# Fitting an antibody Fv to the helix and loops of IscA

This site asks a binder to cover small nonpolar side chains while accommodating the charged groups and exposed backbone around them. It spans a helix, neighbouring loops and strand residues of the Fe-S cluster assembly iron-binding protein IscA from Nonomuraea. Nothing here has been assayed: all structures and effects on binding are a model's predictions.

Target sequence: MLTLTADAVAAIRDLTTQPETPPDTGLRIAASSTNGSGSSLELSVSGGPHPDDLILEPEGVRVYLEPAAASFLNDKTLDAEIEDDRPSFRIIPQT

Starting Fv: VH: QVQLQESGPGLVKPSETLSLTCTVSGFNVSKYDLHWVRQAPGKGLEWLGVITKKGNTYYNTPFTSRLTISVDTSKNQFSLKLSSVTAADTAVYYCARTRFSALDHWGQGTLVTVSS VL: EIVLTQSPDFQSVTPKEKVTITCRASQSIRFALHWYQQKPDQSPKLLIKHASILESGIPSRFSGSGSGTDFTLTINSLEAEDAATYYCQQSYSNLYTFGQGTKLEIK

In silico complex, binder last:
Amino acid sequence: MLTLTADAVAAIRDLTTQPETPPDTGLRIAASSTNGSGSSLELSVSGGPHPDDLILEPEGVRVYLEPAAASFLNDKTLDAEIEDDRPSFRIIPQT
Amino acid sequence: QVQLQESGPGLVKPSETLSLTCTVSGFNVSKYDLHWVRQAPGKGLEWLGVITKKGNTYYNTPFTSRLTISVDTSKNQFSLKLSSVTAADTAVYYCARTRFSALDHWGQGTLVTVSS
Amino acid sequence: EIVLTQSPDFQSVTPKEKVTITCRASQSIRFALHWYQQKPDQSPKLLIKHASILESGIPSRFSGSGSGTDFTLTINSLEAEDAATYYCQQSYSNLYTFGQGTKLEIK
């Protein structure tokens, strides 16, 4: 199952609890696919889950995983770096 | 190393304008939301306002007609002007920044006394 | 305006005991609640962000919990250096507010 670092939880809480943000807002992770190229992940702020998303609620925040992304992320950790008050997320192996 | 330092006159006459500057090092003022907070002697913290990294300002309701917060990116500074001061404006004034909406670094504070 | 009400206003505590301070918001602020410590003649210092996330460099005896309207700061084994005034603050609105403060003294 995907795990989150404390920095990732803090970043998601900040992004999803901004003023006027809908209550079901969470971080969505989806597989980005292109024919003939390698797979990648896209992260976005979403007002709710898409159909068939896996819903995680780590520390009371919402993370929405597209099924393909959920399969890939099952042994991964989501971390965040902060550069000039802007979060940048990264995927690292669980240890 | 992130540092903020308030500067300005420690004594201001009633009806005049209180003017403070916050000099910053260890980060660019253009990349962060920048706040002013004050504390009257023996009292709690009172949030005054913010200038956001996008240049928007939000002021606490009692101060909307008297308060101006501005930034000078070339000097890496931001400032406070509070007009028409009274004895009720006597306080320690802090500048601070937010990171992920929490006030993670504060200046040392400067006492401003409003007296005749 | 979002009003934050702290309890108690003042508490005298024996070292090594557990201390609990509460903050109640006048409306839901989800997790947008932060805790600060202010020692006499010093600037406030961030302890806890987003209800429960410990700031780097803060001792692990400090913890935060809660969401929505009811929040708690806990000091699990009080040290003499923890004598200070503690404030909660909300960032849910563009207009930030602070609680009135809770003063802790050592017996």
């Amino acid at each position: 199952m995907l795990t989150l670092t404390a920095d990732a939880v803090a970043a998601i809480r900040d992004l999803t609890t901004q003023p006027e943000t809908p209550p079901d807002t969470g971080l969505r992770i989806a597989a980005s696919s292109t024919n003939g190229s390698g797979s990648s992940l896209e992260l976005s702020v979403s007002g709710g889950p898409h159909p068939d998303d896996l819903i995680l609620e780590p520390e009371g925040v919402r993370v929405y995983l597209e099924p393909a992304a959920a399969s890939f992320l099952n042994d991964k950790t989501l971390d965040a770096e902060i550069e000039d008050d802007r979060p940048s997320f990264r995927i690292i192996p669980q240890t | 190393q992130v540092q903020l330092q308030e500067s300005g006159p420690g004594l201001v006459k009633p009806s005049e304008t209180l003017s403070l500057t916050c000099t910053v090092s260890g980060f660019n003022v253009s990349k962060y939301d920048l706040h002013w907070v004050r504390q009257a002697p023996g009292k709690g913290l009172e949030w005054l306002g913010v200038i956001t990294k996008k240049g928007n300002t939000y002021y606490n309701t009692p101060f909307t007609s008297r308060l101006t917060i501005s930034v000078d990116t070339s000097k890496n500074q931001f400032s406070l002007k509070l007009s028409s001061v009274t004895a009720a404006d006597t306080a320690v004034y802090y500048c601070a920044r937010t990171r992920f909406s929490a006030l993670d670094h504060w200046g040392q504070g400067t006492l401003v006394t409003v007296s005749s | 305006e979002i009003v934050l009400t702290q309890s108690p206003d003042f508490q005298s505590v024996t070292p090594k005991e557990k201390v609990t301070i509460t903050c109640r918001a006048s409306q839901s602020i989800r997790f947008a609640l932060h805790w600060y410590q202010q020692k006499p003649d010093q600037s406030p210092k961030l302890l806890i962000k987003h209800a429960s996330i410990l700031e780097s460099g803060i001792p692990s005896r400090f913890s935060g919990s809660g969401s929505g309207t009811d929040f708690t700061l806990t000091i699990n084994s009080l040290e003499a250096e923890d004598a200070a005034t503690y404030y909660c603050q909300q960032s849910y609105s563009n207009l930030y507010t602070f609680g009135q403060g809770t003063k802790l003294e050592i017996k």

Numbering is sequential along each chain. H: and L: mark the binder's heavy and light chains, and unprefixed residues belong to IscA. Each candidate makes one swap in the template, the best design so far.

## 1. H:p.Arg99Thr

Predicted affinity rises with H:p.Arg99Thr in CDR-H3, and this candidate becomes the template. Both side chains rest against Ile82, but the shorter, uncharged threonine may suit that nonpolar neighbour better. L:His50 gains contact with Ala10, while H:Asp33 comes near the like-charged Asp85, apparently at a tolerable cost.

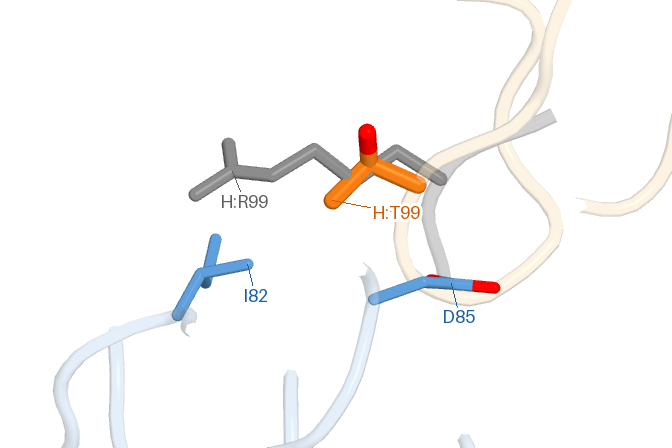
H:p.Arg99Thr beside Ile82 and Asp85, with the old side chain gray, the new one orange and target residues blue. The close-ups each come from a single predicted structure, whose polar contacts are dashed; a bond that most other predictions lack is treated as absent in the text.

## 2. H:p.Phe100Pro

With H:p.Phe100Pro in CDR-H3, the Fv is predicted to bind far worse. Phenylalanine lies against Ala11, Asp14, Ile82, Arg86 and Pro87, and its backbone hydrogen-bonds to Asp85. The candidate cannot be placed reliably, but proline's restricted backbone and missing amide hydrogen plausibly disrupt that arrangement.

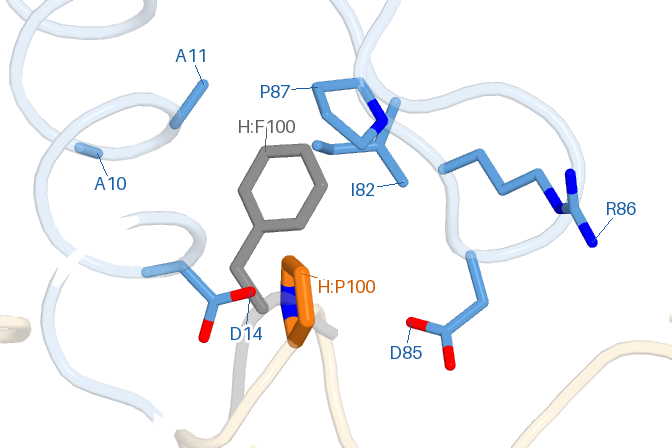
H:p.Phe100Pro among Ala11, Asp14, Ile82, Asp85 and Pro87.

## 3. L:p.Arg30Tyr

The CDR-L1 swap L:p.Arg30Tyr makes predicted affinity fall steeply. Arginine hydrogen-bonds to the Thr16 backbone and leans on Thr17, where the helix gives way to a loop. Tyrosine yields no trustworthy binding geometry; its rigid ring may be unable to reproduce arginine's reach.

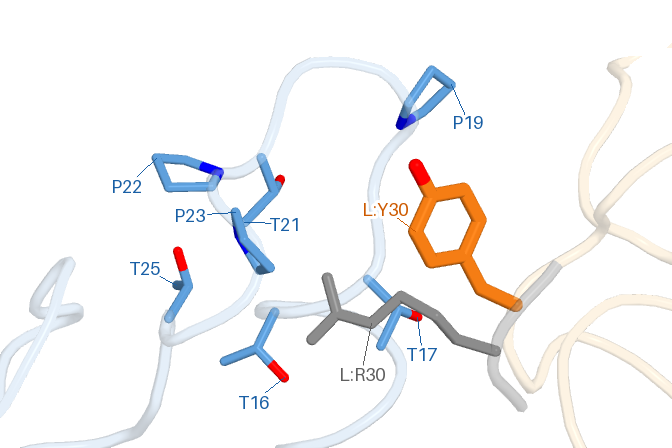
L:p.Arg30Tyr near Thr16, Thr17, Pro19 and Thr21.

## 4. L:p.Arg30Gly

At the same position, L:p.Arg30Gly is predicted to bind much worse than the template. Glycine has no side chain to offer Thr16 or Thr17, a likely cause, although the modelled complex is too uncertain to confirm it.

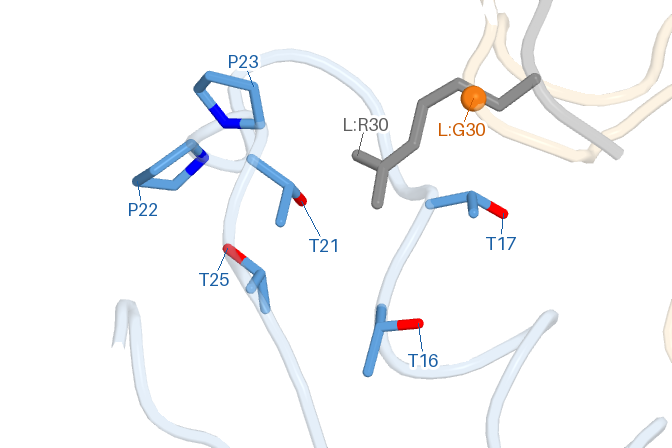
L:p.Arg30Gly with Thr16, Thr17 and Thr21.

## 5. L:p.Phe31Met

Predicted affinity falls with L:p.Phe31Met in CDR-L1. Methionine touches Arg13 and Gly60 just as phenylalanine does, so the contacts alone do not explain the loss. A flat ring may cover this surface better than a flexible chain.

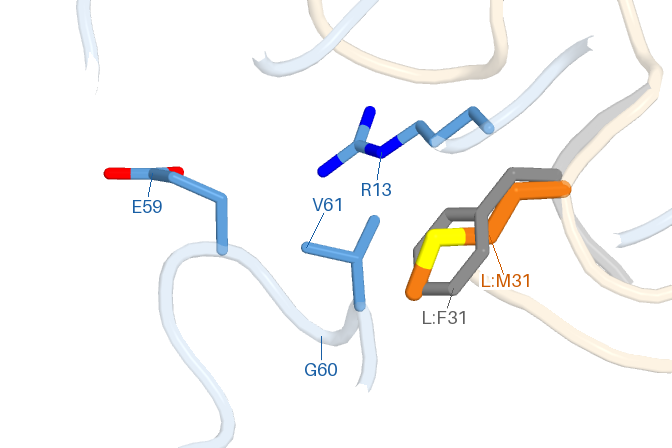
L:p.Phe31Met beside Arg13, Glu59, Gly60 and Val61.

## 6. H:p.Lys31Ile

The candidate carrying H:p.Lys31Ile in CDR-H1 is predicted to bind far worse. Lysine lies against Asp84 in an acidic loop, whereas isoleucine leaves the binding arrangement unresolved. A wholly nonpolar side chain, branched close to the backbone, may fit poorly beside that carboxylate.

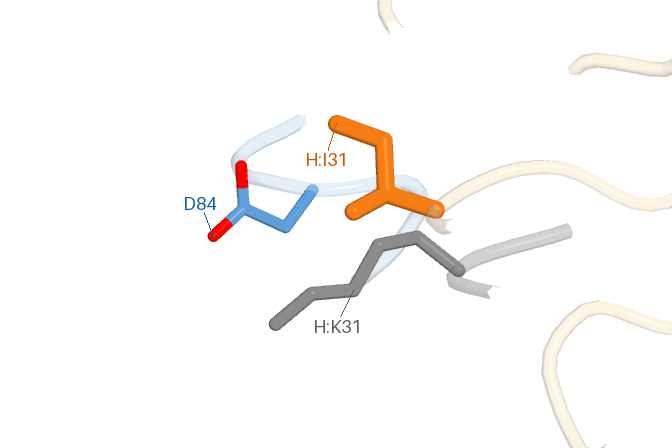
H:p.Lys31Ile next to Asp84.

## 7. H:p.Phe100Trp

With H:p.Phe100Trp in CDR-H3, predicted affinity falls. Tryptophan keeps most of phenylalanine's neighbours and reaches Ala80, but loses Arg86 and the backbone hydrogen bond to Asp85. H:Lys53 also loses its bond to the Asp85 backbone, suggesting that the larger ring displaces this loop.

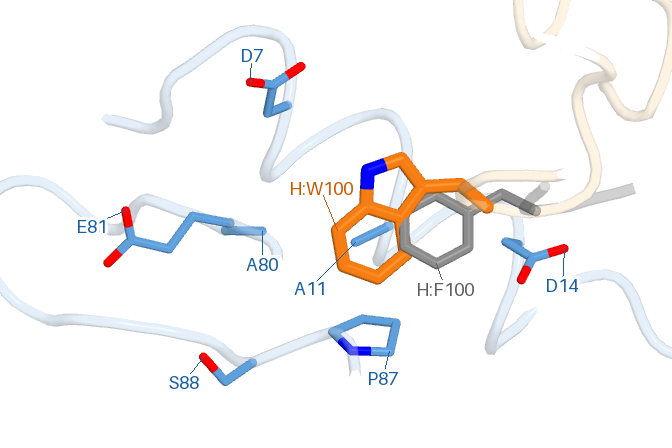
H:p.Phe100Trp among Ala11, Asp14, Ala80 and Pro87.

## 8. L:p.Arg30Leu

A large fall in predicted affinity follows L:p.Arg30Leu in CDR-L1. Leucine's side chain cannot replace arginine's hydrogen bond to Thr16, and no dependable complex emerges. Taken with tyrosine and glycine, it suggests that this position needs a long hydrogen-bond donor, perhaps a charged one.

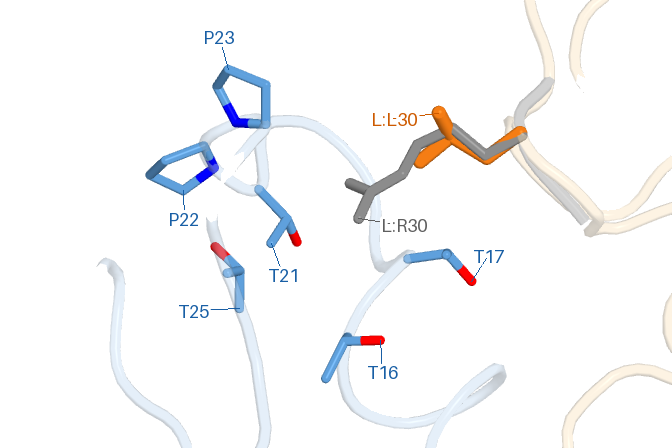
L:p.Arg30Leu laid onto the template's pose, near Thr16, Thr17 and Thr21.

## 9. L:p.Ser93Gly

The Fv with L:p.Ser93Gly in CDR-L3 is predicted to bind better and becomes the template. Serine only grazes Pro19, while glycine makes a backbone hydrogen bond to Gln18. L:Ser91 gains one too, and L:Tyr92 settles against Gln18 and Pro19. Glycine's small size and flexibility probably let the two loops meet more closely.

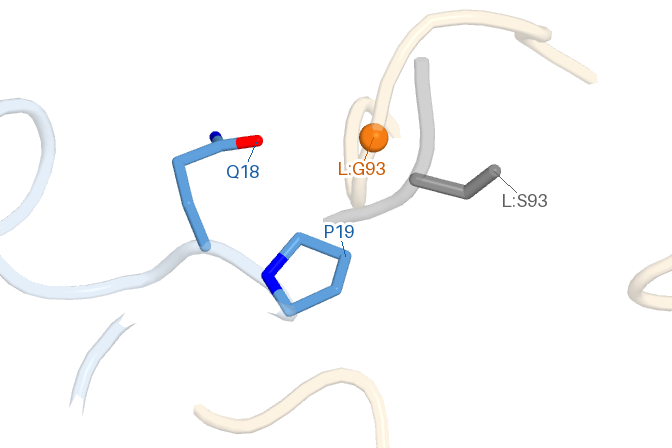
L:p.Ser93Gly beside Gln18 and Pro19.

## 10. L:p.Tyr92Thr

Predicted affinity falls sharply with L:p.Tyr92Thr in CDR-L3. Tyrosine spans Thr17, Gln18 and Pro19; threonine merely brushes Thr17. The backbone bonds from L:Ser91 and L:Gly93 to Gln18 also disappear, so the ring seems to hold its neighbours in place.

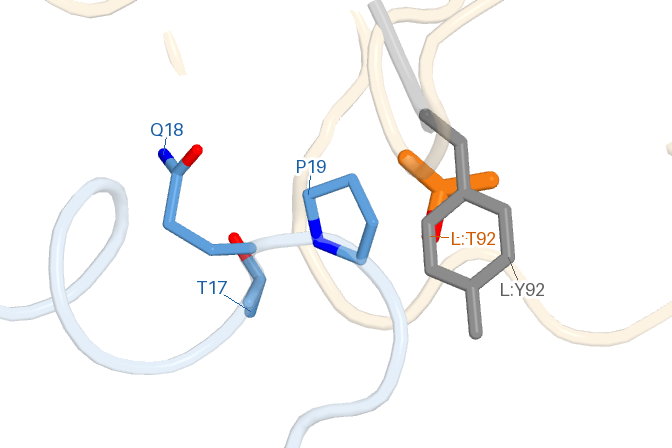
L:p.Tyr92Thr with Thr17, Gln18 and Pro19.

## 11. H:p.Lys31Tyr

The CDR-H1 swap H:p.Lys31Tyr leaves predicted affinity about level, and the template keeps lysine. Tyrosine preserves the contact with Asp84, and H:Asp33 no longer sits near Asp85. Positive charge thus appears dispensable here, and isoleucine's penalty may reflect its shape or lack of a polar tip.

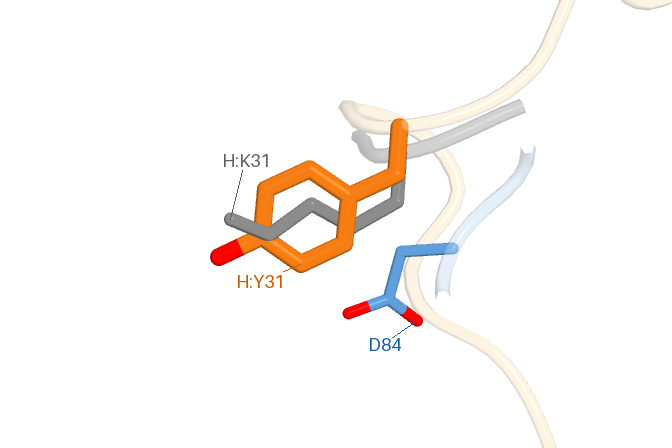
H:p.Lys31Tyr next to Asp84.

## 12. L:p.Ser52Met

With L:p.Ser52Met in CDR-L2, the candidate is predicted to bind much worse. Serine's hydrogen bond to Arg13 on the helix gives way to simple packing. L:Ser91 loses its bond to Gln18 and L:Tyr92 its contact with Thr17, though H:Tyr32 gains a bond to the Asp85 backbone. Methionine's bulk may shift the light chain as well as depriving Arg13 of a polar partner.

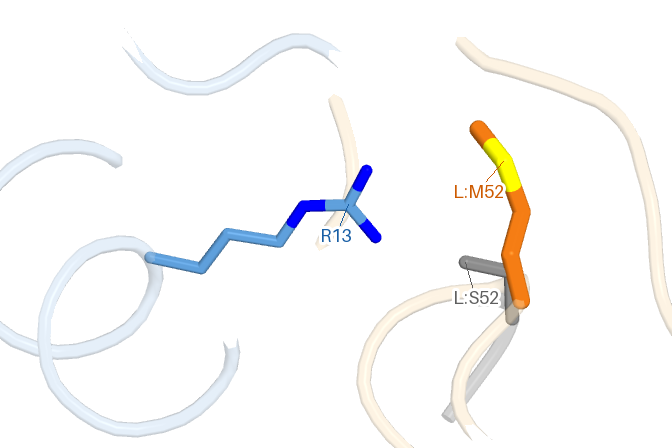
L:p.Ser52Met beside Arg13.

## 13. H:p.Tyr32Ala

H:p.Tyr32Ala in CDR-H1 brings a steep fall in predicted affinity. Tyrosine covers Asp84 and Asp85, whereas alanine makes no lasting contact. H:Lys53 loses both its hydrogen bond and its salt bridge to Asp85, suggesting that the ring supports this polar network. A new salt bridge between L:Lys49 and Asp7 evidently cannot compensate.

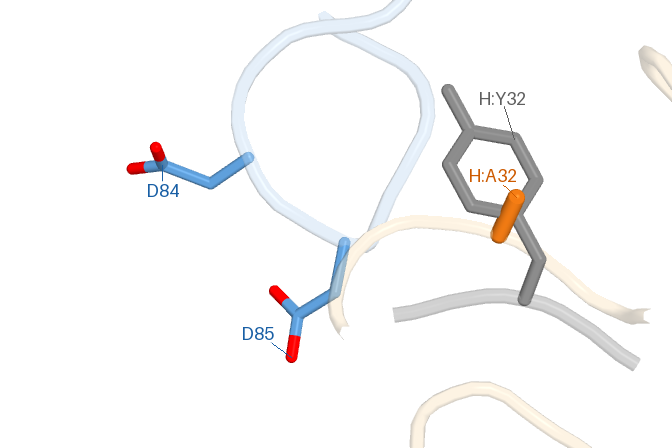
H:p.Tyr32Ala with Asp84 and Asp85.

## 14. L:p.Tyr92Val

The CDR-L3 candidate L:p.Tyr92Val is predicted to bind worse. Valine hardly reaches Thr17 and gives up Gln18 and Pro19. The flanking backbone bonds to Gln18 vanish, and L:Ile53 parts from Ala6. The penalty is milder than threonine's, but both side chains seem too short to replace the ring.

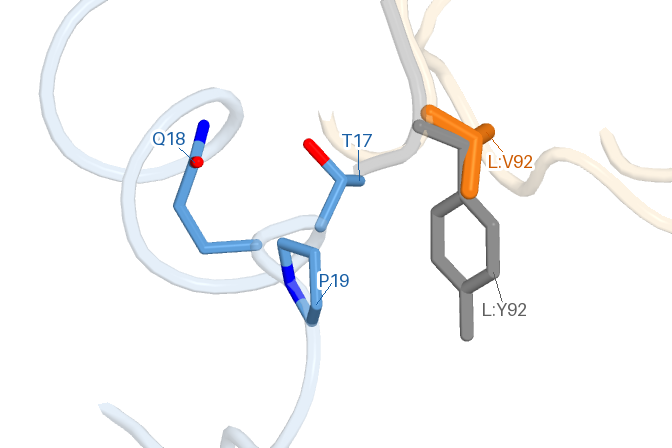
L:p.Tyr92Val near Thr17, Gln18 and Pro19.

## 15. H:p.Phe100Leu

Predicted affinity rises greatly with H:p.Phe100Leu in CDR-H3, and the swap joins the template. Leucine retains Ala10, Ala11, Asp14, Ile82 and the backbone bond to Asp85, while releasing Arg86 and Pro87. H:Thr99 leaves Ile82, and H:Tyr32 gains a hydrogen bond to the Asp84 backbone. The smaller hydrophobe may sit more comfortably between helix and strand, letting the acidic loop pair better with CDR-H1.

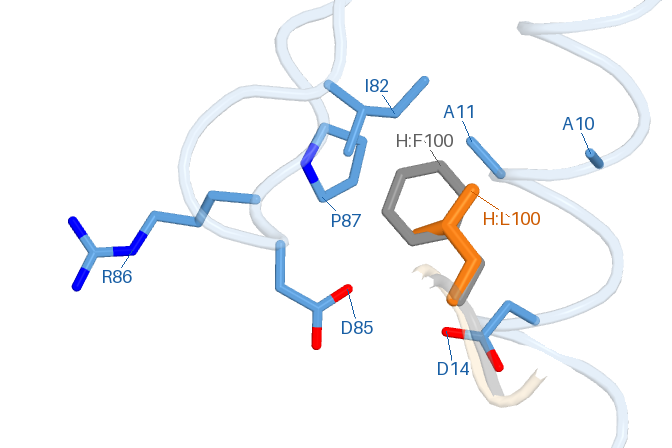
H:p.Phe100Leu among Ala10, Ala11, Asp14, Ile82 and Asp85.

## 16. H:p.Ser101Gly

With H:p.Ser101Gly in CDR-H3, the Fv is predicted to bind worse. Serine hydrogen-bonds to Asp14, which glycine scarcely contacts, and H:Leu100 loses Ala10. The hydroxyl probably both satisfies the carboxylate and steadies the neighbouring leucine.

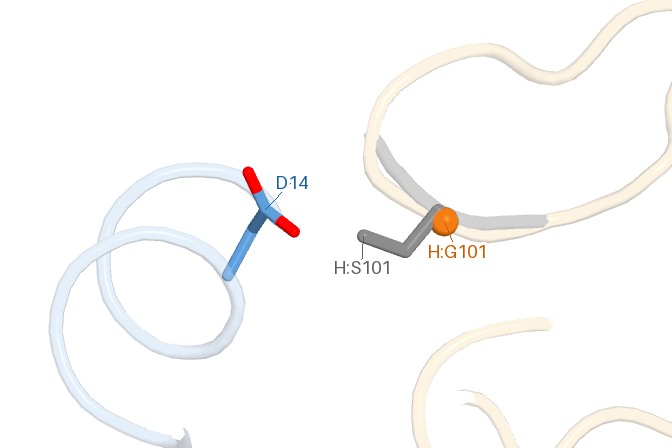
H:p.Ser101Gly beside Asp14.

## What this target wants

The best design combines H:p.Arg99Thr, L:p.Ser93Gly and H:p.Phe100Leu. It is predicted to bind far better than the start, and its interface is modelled with confidence.

Final Fv: VH: QVQLQESGPGLVKPSETLSLTCTVSGFNVSKYDLHWVRQAPGKGLEWLGVITKKGNTYYNTPFTSRLTISVDTSKNQFSLKLSSVTAADTAVYYCARTTLSALDHWGQGTLVTVSS VL: EIVLTQSPDFQSVTPKEKVTITCRASQSIRFALHWYQQKPDQSPKLLIKHASILESGIPSRFSGSGSGTDFTLTINSLEAEDAATYYCQQSYGNLYTFGQGTKLEIK

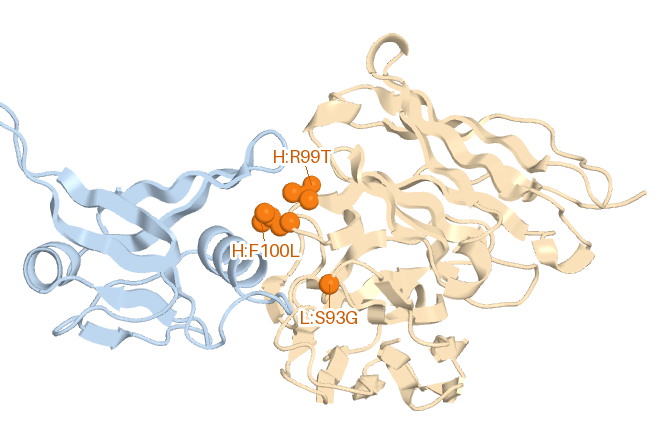
The final complex, with IscA pale blue, the Fv pale orange and side chains that differ from the start as orange spheres.

Between helix and strand, the predictions favor a medium-sized hydrophobe, H:Leu100, with its backbone bond to Asp85 intact and threonine preceding it. Along the helix they favor small hydroxyl partners, H:Ser101 for Asp14 and L:Ser52 for Arg13, plus the ring of L:Phe31. L:His50 and L:Ile53 also cover the helix, though neither is varied.

At the helix end and the following loop, the preference is for L:Arg30, which in the final model bonds to the backbones of Thr16 and Thr21, and for aromatic L:Tyr92 beside flexible L:Gly93. At the acidic loop, it is for the ring of H:Tyr32 alongside the H:Lys53 salt bridge, while H:Lys31 can give way to tyrosine but not isoleucine.

The predictions argue against proline or tryptophan in place of H:Leu100, replacing L:Arg30, shrinking H:Tyr32 or L:Tyr92, and removing the hydroxyls that meet the helix's charged residues.